Interviewer: What surface does this antibody Fv cover on its target, a putative HesB family protein from Cyanobacteriota?

The target: MMQLSPAAASEIKRLKLKQPQNVLFRLAIKPGGCSGWFYDTSFDETVKVSDRVFDLNGIQLVVDADSLKYVDALIVDYSEDLMGGGFRFQNPLASSICGCGNSFNLNQDSLSNNQ

The starting binder: VH: EVQLQESGPSLVKPSQTLSLTCSVTGDSITRDIWSWIRKFPGNKLEYMGYIFLTGNTYYHPSLKSRISITRDTSKNQYYLQLNSVTTEDTATYYCASNNDDVWGAGTTVTVSS VL: DIVLTQSPATLSVTPGDSVSLSCRASQSVRSILHWYQQKSHESPRLLIKYADTRASGIPSRFSGSGSGTDFTLSINSVETEDFGMYFCQQLYDNSSTFGGGTKLEIK

Predicted structure:
Amino acid sequence: MMQLSPAAASEIKRLKLKQPQNVLFRLAIKPGGCSGWFYDTSFDETVKVSDRVFDLNGIQLVVDADSLKYVDALIVDYSEDLMGGGFRFQNPLASSICGCGNSFNLNQDSLSNNQ
Amino acid sequence: EVQLQESGPSLVKPSQTLSLTCSVTGDSITRDIWSWIRKFPGNKLEYMGYIFLTGNTYYHPSLKSRISITRDTSKNQYYLQLNSVTTEDTATYYCASNNDDVWGAGTTVTVSS
Amino acid sequence: DIVLTQSPATLSVTPGDSVSLSCRASQSVRSILHWYQQKSHESPRLLIKYADTRASGIPSRFSGSGSGTDFTLSINSVETEDFGMYFCQQLYDNSSTFGGGTKLEIK
Repeated sequence: MMQLSPAAASEIKRLKLKQPQNVLFRLAIKPGGCSGWFYDTSFDETVKVSDRVFDLNGIQLVVDADSLKYVDALIVDYSEDLMGGGFRFQNPLASSICGCGNSFNLNQDSLSNNQ
Repeated sequence: EVQLQESGPSLVKPSQTLSLTCSVTGDSITRDIWSWIRKFPGNKLEYMGYIFLTGNTYYHPSLKSRISITRDTSKNQYYLQLNSVTTEDTATYYCASNNDDVWGAGTTVTVSS
Repeated sequence: DIVLTQSPATLSVTPGDSVSLSCRASQSVRSILHWYQQKSHESPRLLIKYADTRASGIPSRFSGSGSGTDFTLSINSVETEDFGMYFCQQLYDNSSTFGGGTKLEIK
């Protein structure tokens, strides 16, 4: 089950204050980045019938159908360090994580189950 | 536990407006995608549209000129209006939650003179 | 609209048989396809979501496979409670469409 830390929820709430009302936080997993896959976060006003909406720590988080198989055990955190703040992702499907924390490699066995 | 219950008239005359209510318990209608689907005689299912937790709507293009989906968050209800009905609108109407994967029991509406 | 063609229209079996139900899409829907069961005078029940994932509480004898245009619902060792109608639904686009259904009936 996907989890959203209190720190991540607080940061999403802070970022939403800069958005039009009635936006949703969208999380997607896309090909690209330094390790082949990356987490894409955005605010969105619309959904598709295929989307899933998760209510986690008071946040409505939207995940598209293509990303659902990759987020089941995902933990979304937020932390600040000397380089600034950033979302942090812990995903058991990831075989490695880029130093930036926002890109990862997928296990090949996980991909083979979804033809 | 989430439950959906459709209510409204079982008989509507042609050219009138069909109005249905979906009453939701066990979840908030501000937290999901809430759909209307209908099943015609002969087992054909048609997706009619949805209302999203922000209040935004989607309507199937074939119905777009006649359909309206609205909500009342204080009553935890959402509504279907279908204008200018004909006998071709005779069907069992279902409301459904997208996240909870639950459909209402359905309500049969007959359009007849 | 994306047309979903289900076959066969009717499938007559004895409890204990294993069966496969087909759903074919007129264009790729990737894996964004659900399977439902509907018994007489009941609402549809979601069985399989996103082509291959069992919904909560669905027995393991139900499984789904396929992607693109060709999808299969499999029932291993049919039980008497499984008789009824089965529908596929694509959610690839918001227009979302259903197949015509397969009736699973006792032989």

Designer: It covers an exposed loop, Glu45 to Asp51, the strand after it, Arg52 to Asp55, and a helix bearing Ala65, Asp66 and Leu68. Binder residues are marked HC for heavy chain or LC for light, numbered sequentially along each; unmarked residues are the target's. All structures and outcomes here come from computation, not experiment.

Interviewer: The first trial pairs HC L53P with HC N56K. How does affinity change?

Designer: It is predicted to rise, so this becomes the parent. In CDR-H2, HC Leu53 lay against Leu24, Val53 and Gln60; proline keeps only Val53. HC Asn56 hydrogen-bonded to the Glu45 backbone, whereas lysine just grazes Glu45 and Thr46. Proline may stiffen the loop and lysine may suit the nearby acid, but neither is tested alone.

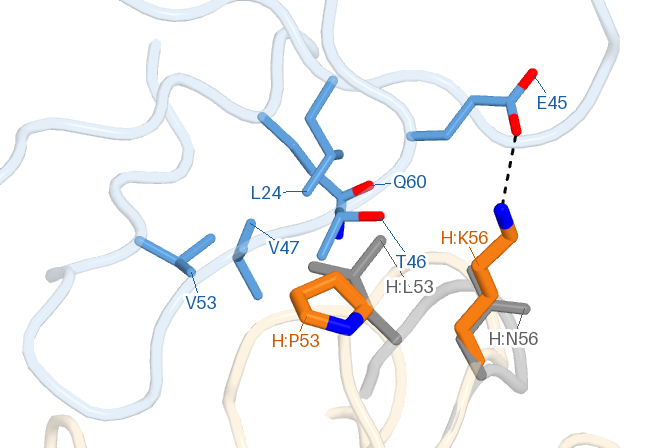
HC L53P and HC N56K near Leu24, Glu45 and Val53, with old side chains gray, new ones orange and target residues blue. Dashes in these pictures mark polar contacts in a single prediction; the text counts only contacts that most of the models share.

Interviewer: I need a binder at least as good as the parent. Does HC K56H clear that bar?

Designer: No, it is predicted to fall short. Lysine's light touch on Glu45 and Thr46 becomes an equally light one on Asn22 and Glu45. Histidine is mostly uncharged, so it may lose some attraction to Glu45.

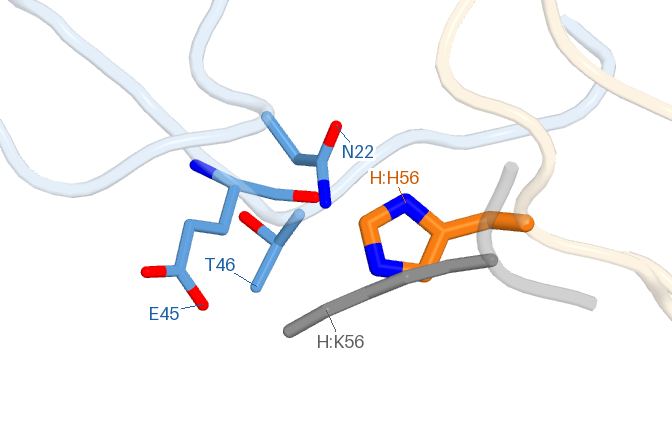
HC K56H beside Asn22, Glu45 and Thr46.

Interviewer: What is the effect of LC L91I on binding?

Designer: Neutral, by prediction, so the parent stays. Both isomers rest against Val49 and Ser50 from CDR-L3, suggesting that this spot tolerates either branching pattern.

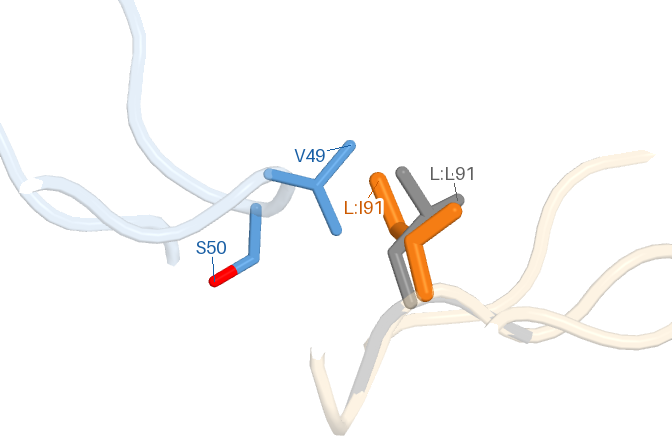
LC L91I beside Val49 and Ser50.

Interviewer: Does HC R31E improve recognition of the target?

Designer: No, modelled recognition worsens. HC Arg31, in CDR-H1, forms a salt bridge with Asp55. Glutamate still lies against Asp55, but now two acids meet, probably turning attraction into repulsion.

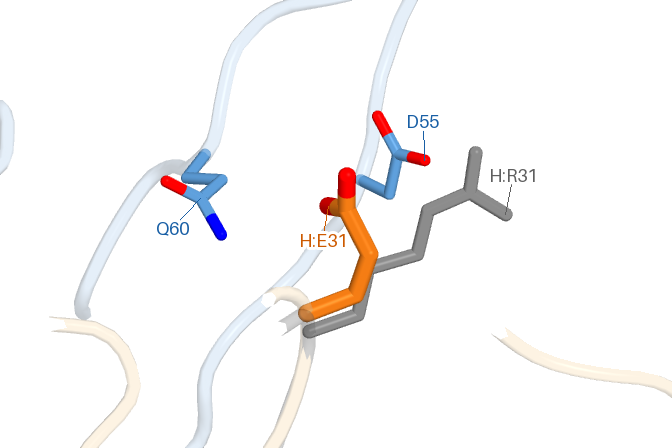
HC R31E near Asp55 and Gln60.

Interviewer: Is LC L91V with LC N94A better, worse or the same?

Designer: Worse, as computed. The shorter valine keeps Ser50 but loses Val49, and alanine cannot make the hydrogen bond LC Asn94 had to the Val49 backbone. HC Asn99 also loses its backbone bond to Arg52. Both substitutions loosen contact with Val49, so either could be responsible.

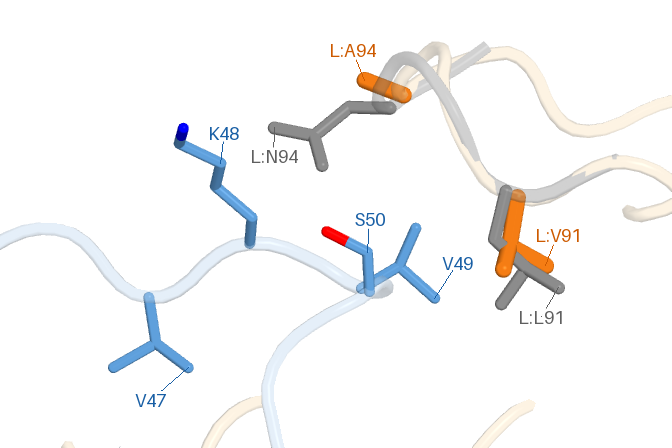
LC L91V and LC N94A along the loop from Val47 to Ser50.

Interviewer: What does HC N99F do to affinity?

Designer: It probably lowers it, going by the prediction. HC Asn99, in CDR-H3, sits against Val53, hydrogen-bonds to that residue's backbone and bonds to Arg52 through its own backbone. Phenylalanine merely leans on Arg52. A strand's exposed backbone presumably needs a polar partner, which this ring cannot be.

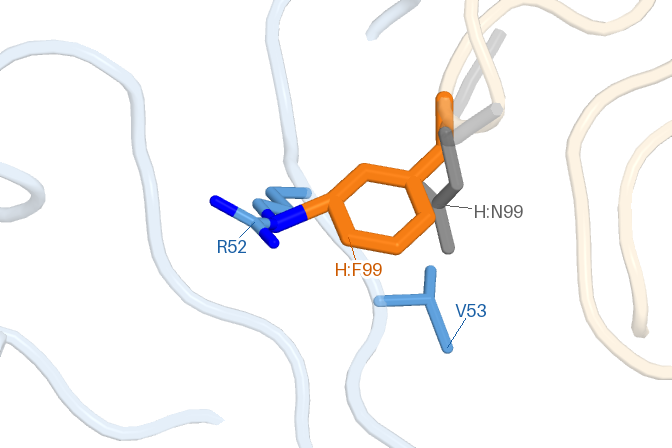
HC N99F beside Arg52 and Val53.

Interviewer: Does HC N99F together with LC L91I at least match the parent?

Designer: No, it is predicted to bind less well. Isoleucine preserves the Val49 and Ser50 contacts. Phenylalanine here touches Arg52 and Val53 and keeps the backbone bond to Arg52, but the bond to Val53 is again missing. Given the single substitutions, HC N99F is the likely cause.

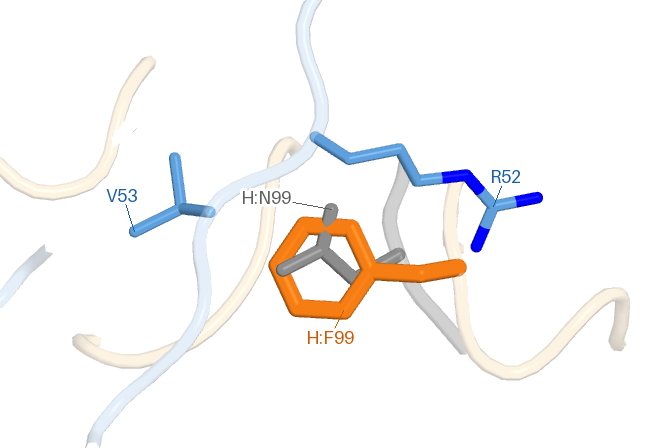
HC N99F, from the paired variant, against Arg52 and Val53.

Interviewer: And the effect of LC I32V with LC L91Y?

Designer: Strongly negative in the model. In CDR-L1, LC Ile32 touched Ser50 and Ala65; valine retains only Ala65. Tyrosine still meets Val49 and Ser50, and HC Asn99 gains contact with Arg52. The ring may be too bulky, though the contacts hardly explain so large a drop.

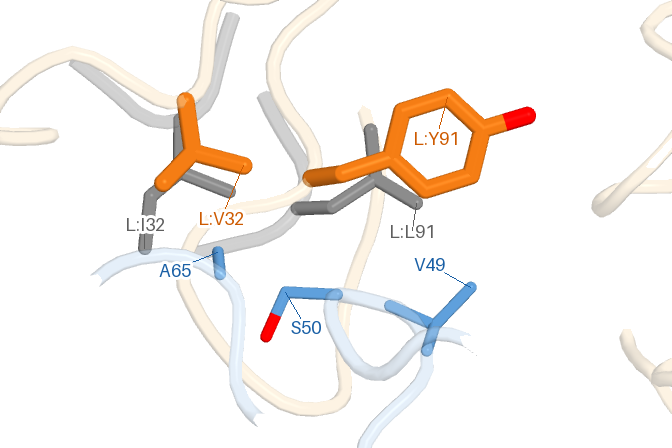
LC L91Y and LC I32V around Val49, Ser50 and Ala65.

Interviewer: Is recognition improved by HC P53E with HC N99Q?

Designer: No, it is predicted to be far worse. Both original residues touched Val53, with HC Asn99 also bonding to the strand. The variant cannot be placed reliably on the target, so its contacts are unknown. An acid in a nonpolar patch, or an amide reaching too far, might be at fault.

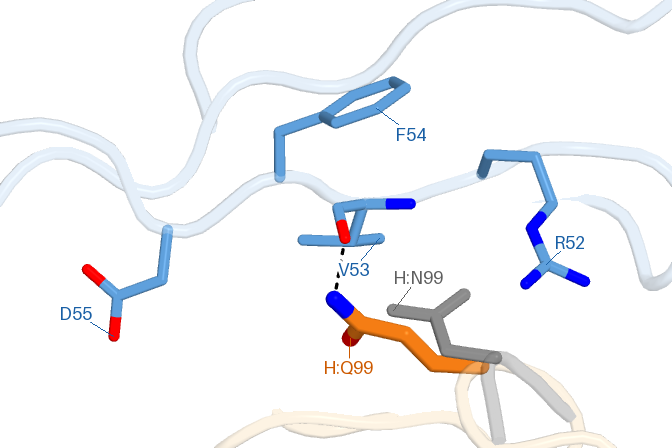
HC N99Q near the strand from Arg52 to Asp55.

Interviewer: How does HC I29V with LC I32S compare with the parent?

Designer: It is predicted to bind better and becomes the parent. HC position 29, in CDR-H1, has no consistent target contact either way. Serine only brushes Ser50 and Ala65, where isoleucine sat snugly, while LC Tyr50 gains contact with Arg52. Perhaps that tyrosine has more room, but the credit cannot be divided.

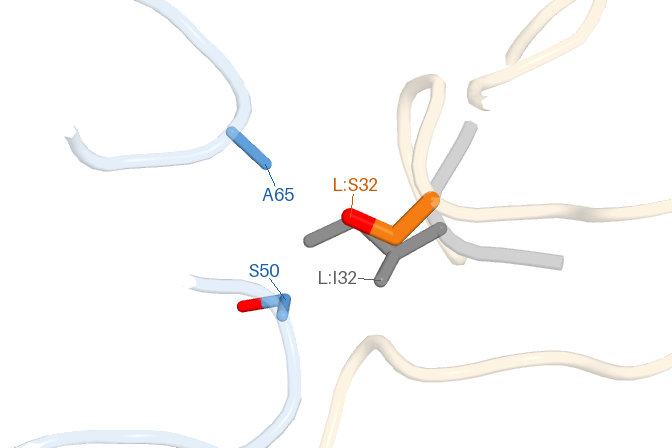
LC I32S beside Ser50 and Ala65.

Interviewer: How do HC F52L and LC S32Q change affinity?

Designer: They probably leave it unchanged, as modelled, and neither is kept. HC Phe52, in CDR-H2, touched Val47 and Lys48; leucine keeps only Val47. Glutamine fits more closely against Ser50 and Ala65 and hydrogen-bonds to Ser50, but LC Tyr50 loses Arg52. Gains and losses may cancel.

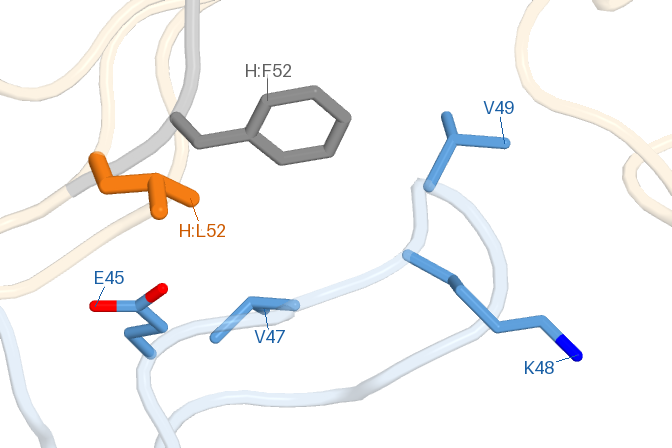
HC F52L near Val47 and Lys48.

Interviewer: Does LC D52T with LC L91E clear the parent's bar?

Designer: No, the prediction falls far short. LC Asp52, in CDR-L2, had a salt bridge with Lys69, and threonine makes no lasting contact. Glutamate keeps leucine's neighbors, Val49 and Ser50, but puts a charge against a nonpolar side chain. Both could be costly.

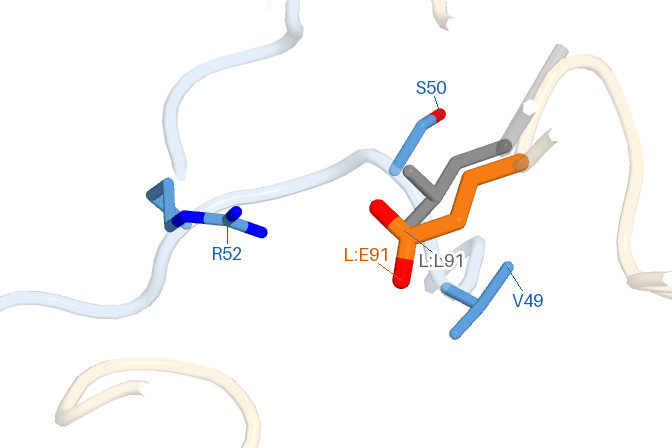
LC L91E near Val49, Ser50 and Arg52.

Interviewer: What is the effect of LC S31Y with LC Y50W?

Designer: Sharply negative, by computation. LC position 31 makes no stable contact as either residue. LC Tyr50, in CDR-L2, hydrogen-bonded to the Ser50 backbone and lay against Arg52, Ala65 and Leu68. Tryptophan touches Ser50, Ala65 and Leu68 but loses the bond and Arg52, while HC Asn99 loses its Arg52 bond and Val53 packing. The missing hydroxyl may matter, though the pair is not separated.

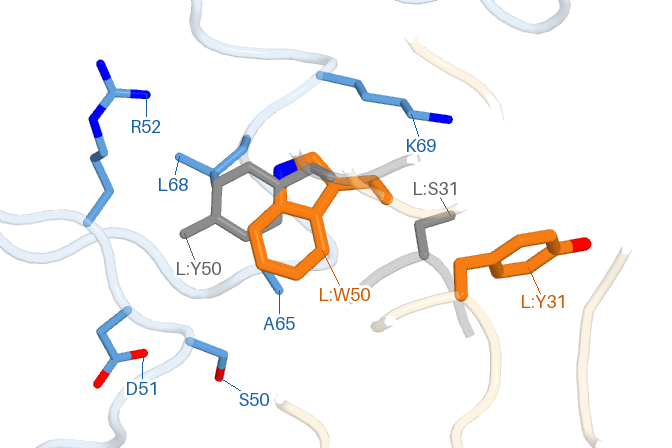
LC Y50W and LC S31Y near Ser50, Arg52, Ala65 and Leu68.

Interviewer: Do HC I33F and LC D52N improve recognition?

Designer: No, predicted recognition declines. HC Ile33, in CDR-H1, touched Val47 and Val49; phenylalanine spreads over Val47, Lys48, Asp51 and Val53. HC Phe52 gains Leu24 and Val53, while HC Pro53 loses Leu24. Asparagine gives up the Lys69 salt bridge, a loss the added packing may not repay.

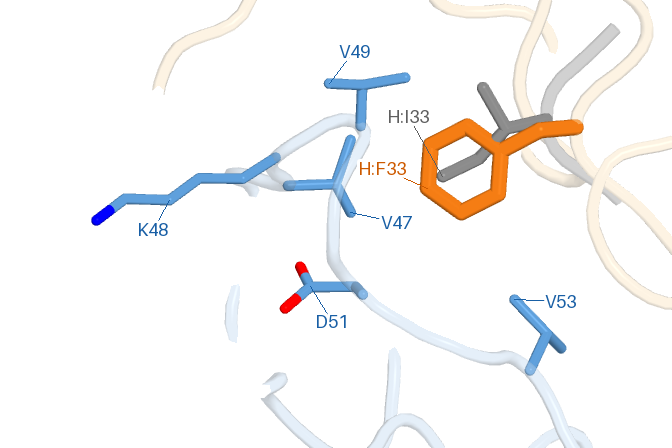
HC I33F among Val47, Lys48, Asp51 and Val53.

Interviewer: Is HC F52G better, worse or the same?

Designer: Better, according to the prediction, and it is carried forward. The ring lay against Val47 and Lys48, whereas glycine scarcely reaches Val47. However, HC Tyr50 and HC Pro53 now close on Val47, and HC Ile33 meets Asp51. Removing the side chain apparently lets its neighbors approach, which the still bulky leucine may not have allowed.

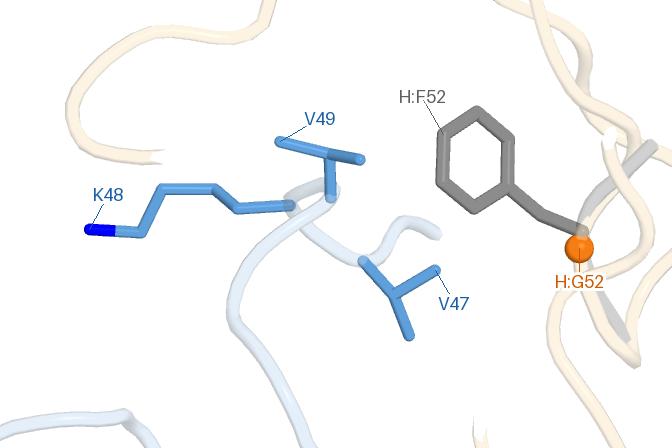
HC F52G beside Val47, Lys48 and Val49.

Interviewer: What happens to affinity with HC P53S and LC Y50T?

Designer: It is predicted to drop steeply. Proline nestled against Leu24, Val47 and Val53; serine only skims Leu24, Val53 and Gln60. Threonine loses the tyrosine's Ser50 bond and its packing against Arg52, Ala65 and Leu68. LC Ser96 gains Val49, apparently little compensation for two weakened patches.

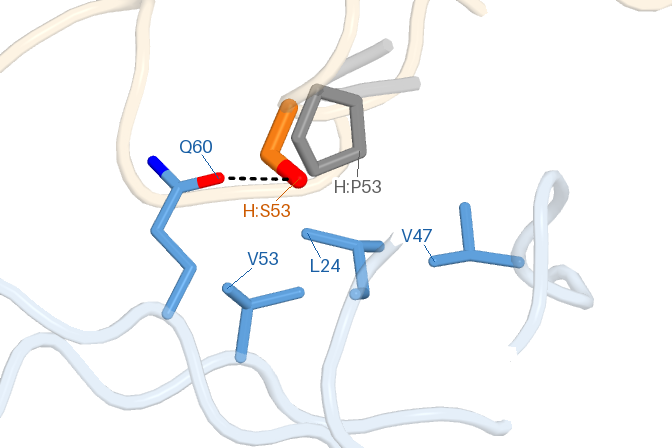
HC P53S near Leu24, Val47, Val53 and Gln60.

Interviewer: Which design is best overall?

Designer: The one carrying HC I29V, F52G, L53P and N56K with LC I32S. It is predicted to bind far better than the start, with a confidently modelled interface.

Its sequence: VH: EVQLQESGPSLVKPSQTLSLTCSVTGDSVTRDIWSWIRKFPGNKLEYMGYIGPTGKTYYHPSLKSRISITRDTSKNQYYLQLNSVTTEDTATYYCASNNDDVWGAGTTVTVSS VL: DIVLTQSPATLSVTPGDSVSLSCRASQSVRSSLHWYQQKSHESPRLLIKYADTRASGIPSRFSGSGSGTDFTLSINSVETEDFGMYFCQQLYDNSSTFGGGTKLEIK

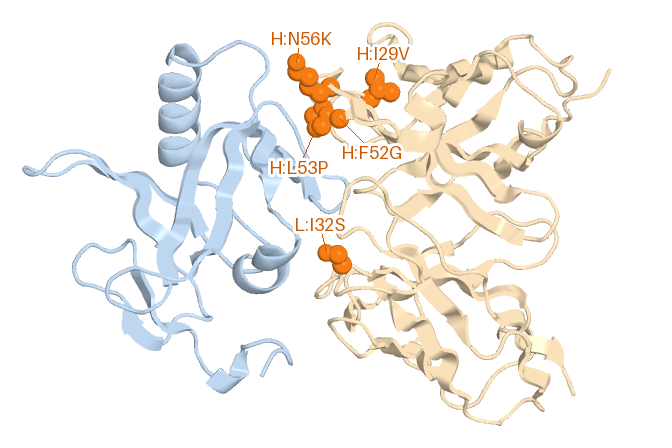
The final complex, with the target pale blue, the binder pale orange and side chains that differ from the start as orange spheres.

Interviewer: So what does this target want from a binder?

Designer: The predictions favor polar partners for its exposed backbone: HC Tyr50 at Val47, HC Asn98 and LC Asn94 at Val49, LC Tyr50 at Ser50, and HC Asn99 at Val53. They favor opposite charges around these, with HC Arg31 facing Asp55, HC Asp101 facing Arg52, LC Arg30 facing Asp66, LC Asp52 facing Lys69, and HC Lys56 near Glu45, although only HC positions 31 and 56 are tested singly.

For the target's valines, they favor modest nonpolar side chains: HC Ile33, HC Pro53, and leucine or isoleucine at LC position 91. Glycine at HC position 52 seems to make room, and serine suffices at LC position 32. They argue against an acid facing Asp55 or a ring replacing HC Asn99 and, less certainly because the substitutions came in pairs, against replacing LC Tyr50, neutralizing LC Asp52, or putting charge or bulk at LC position 91.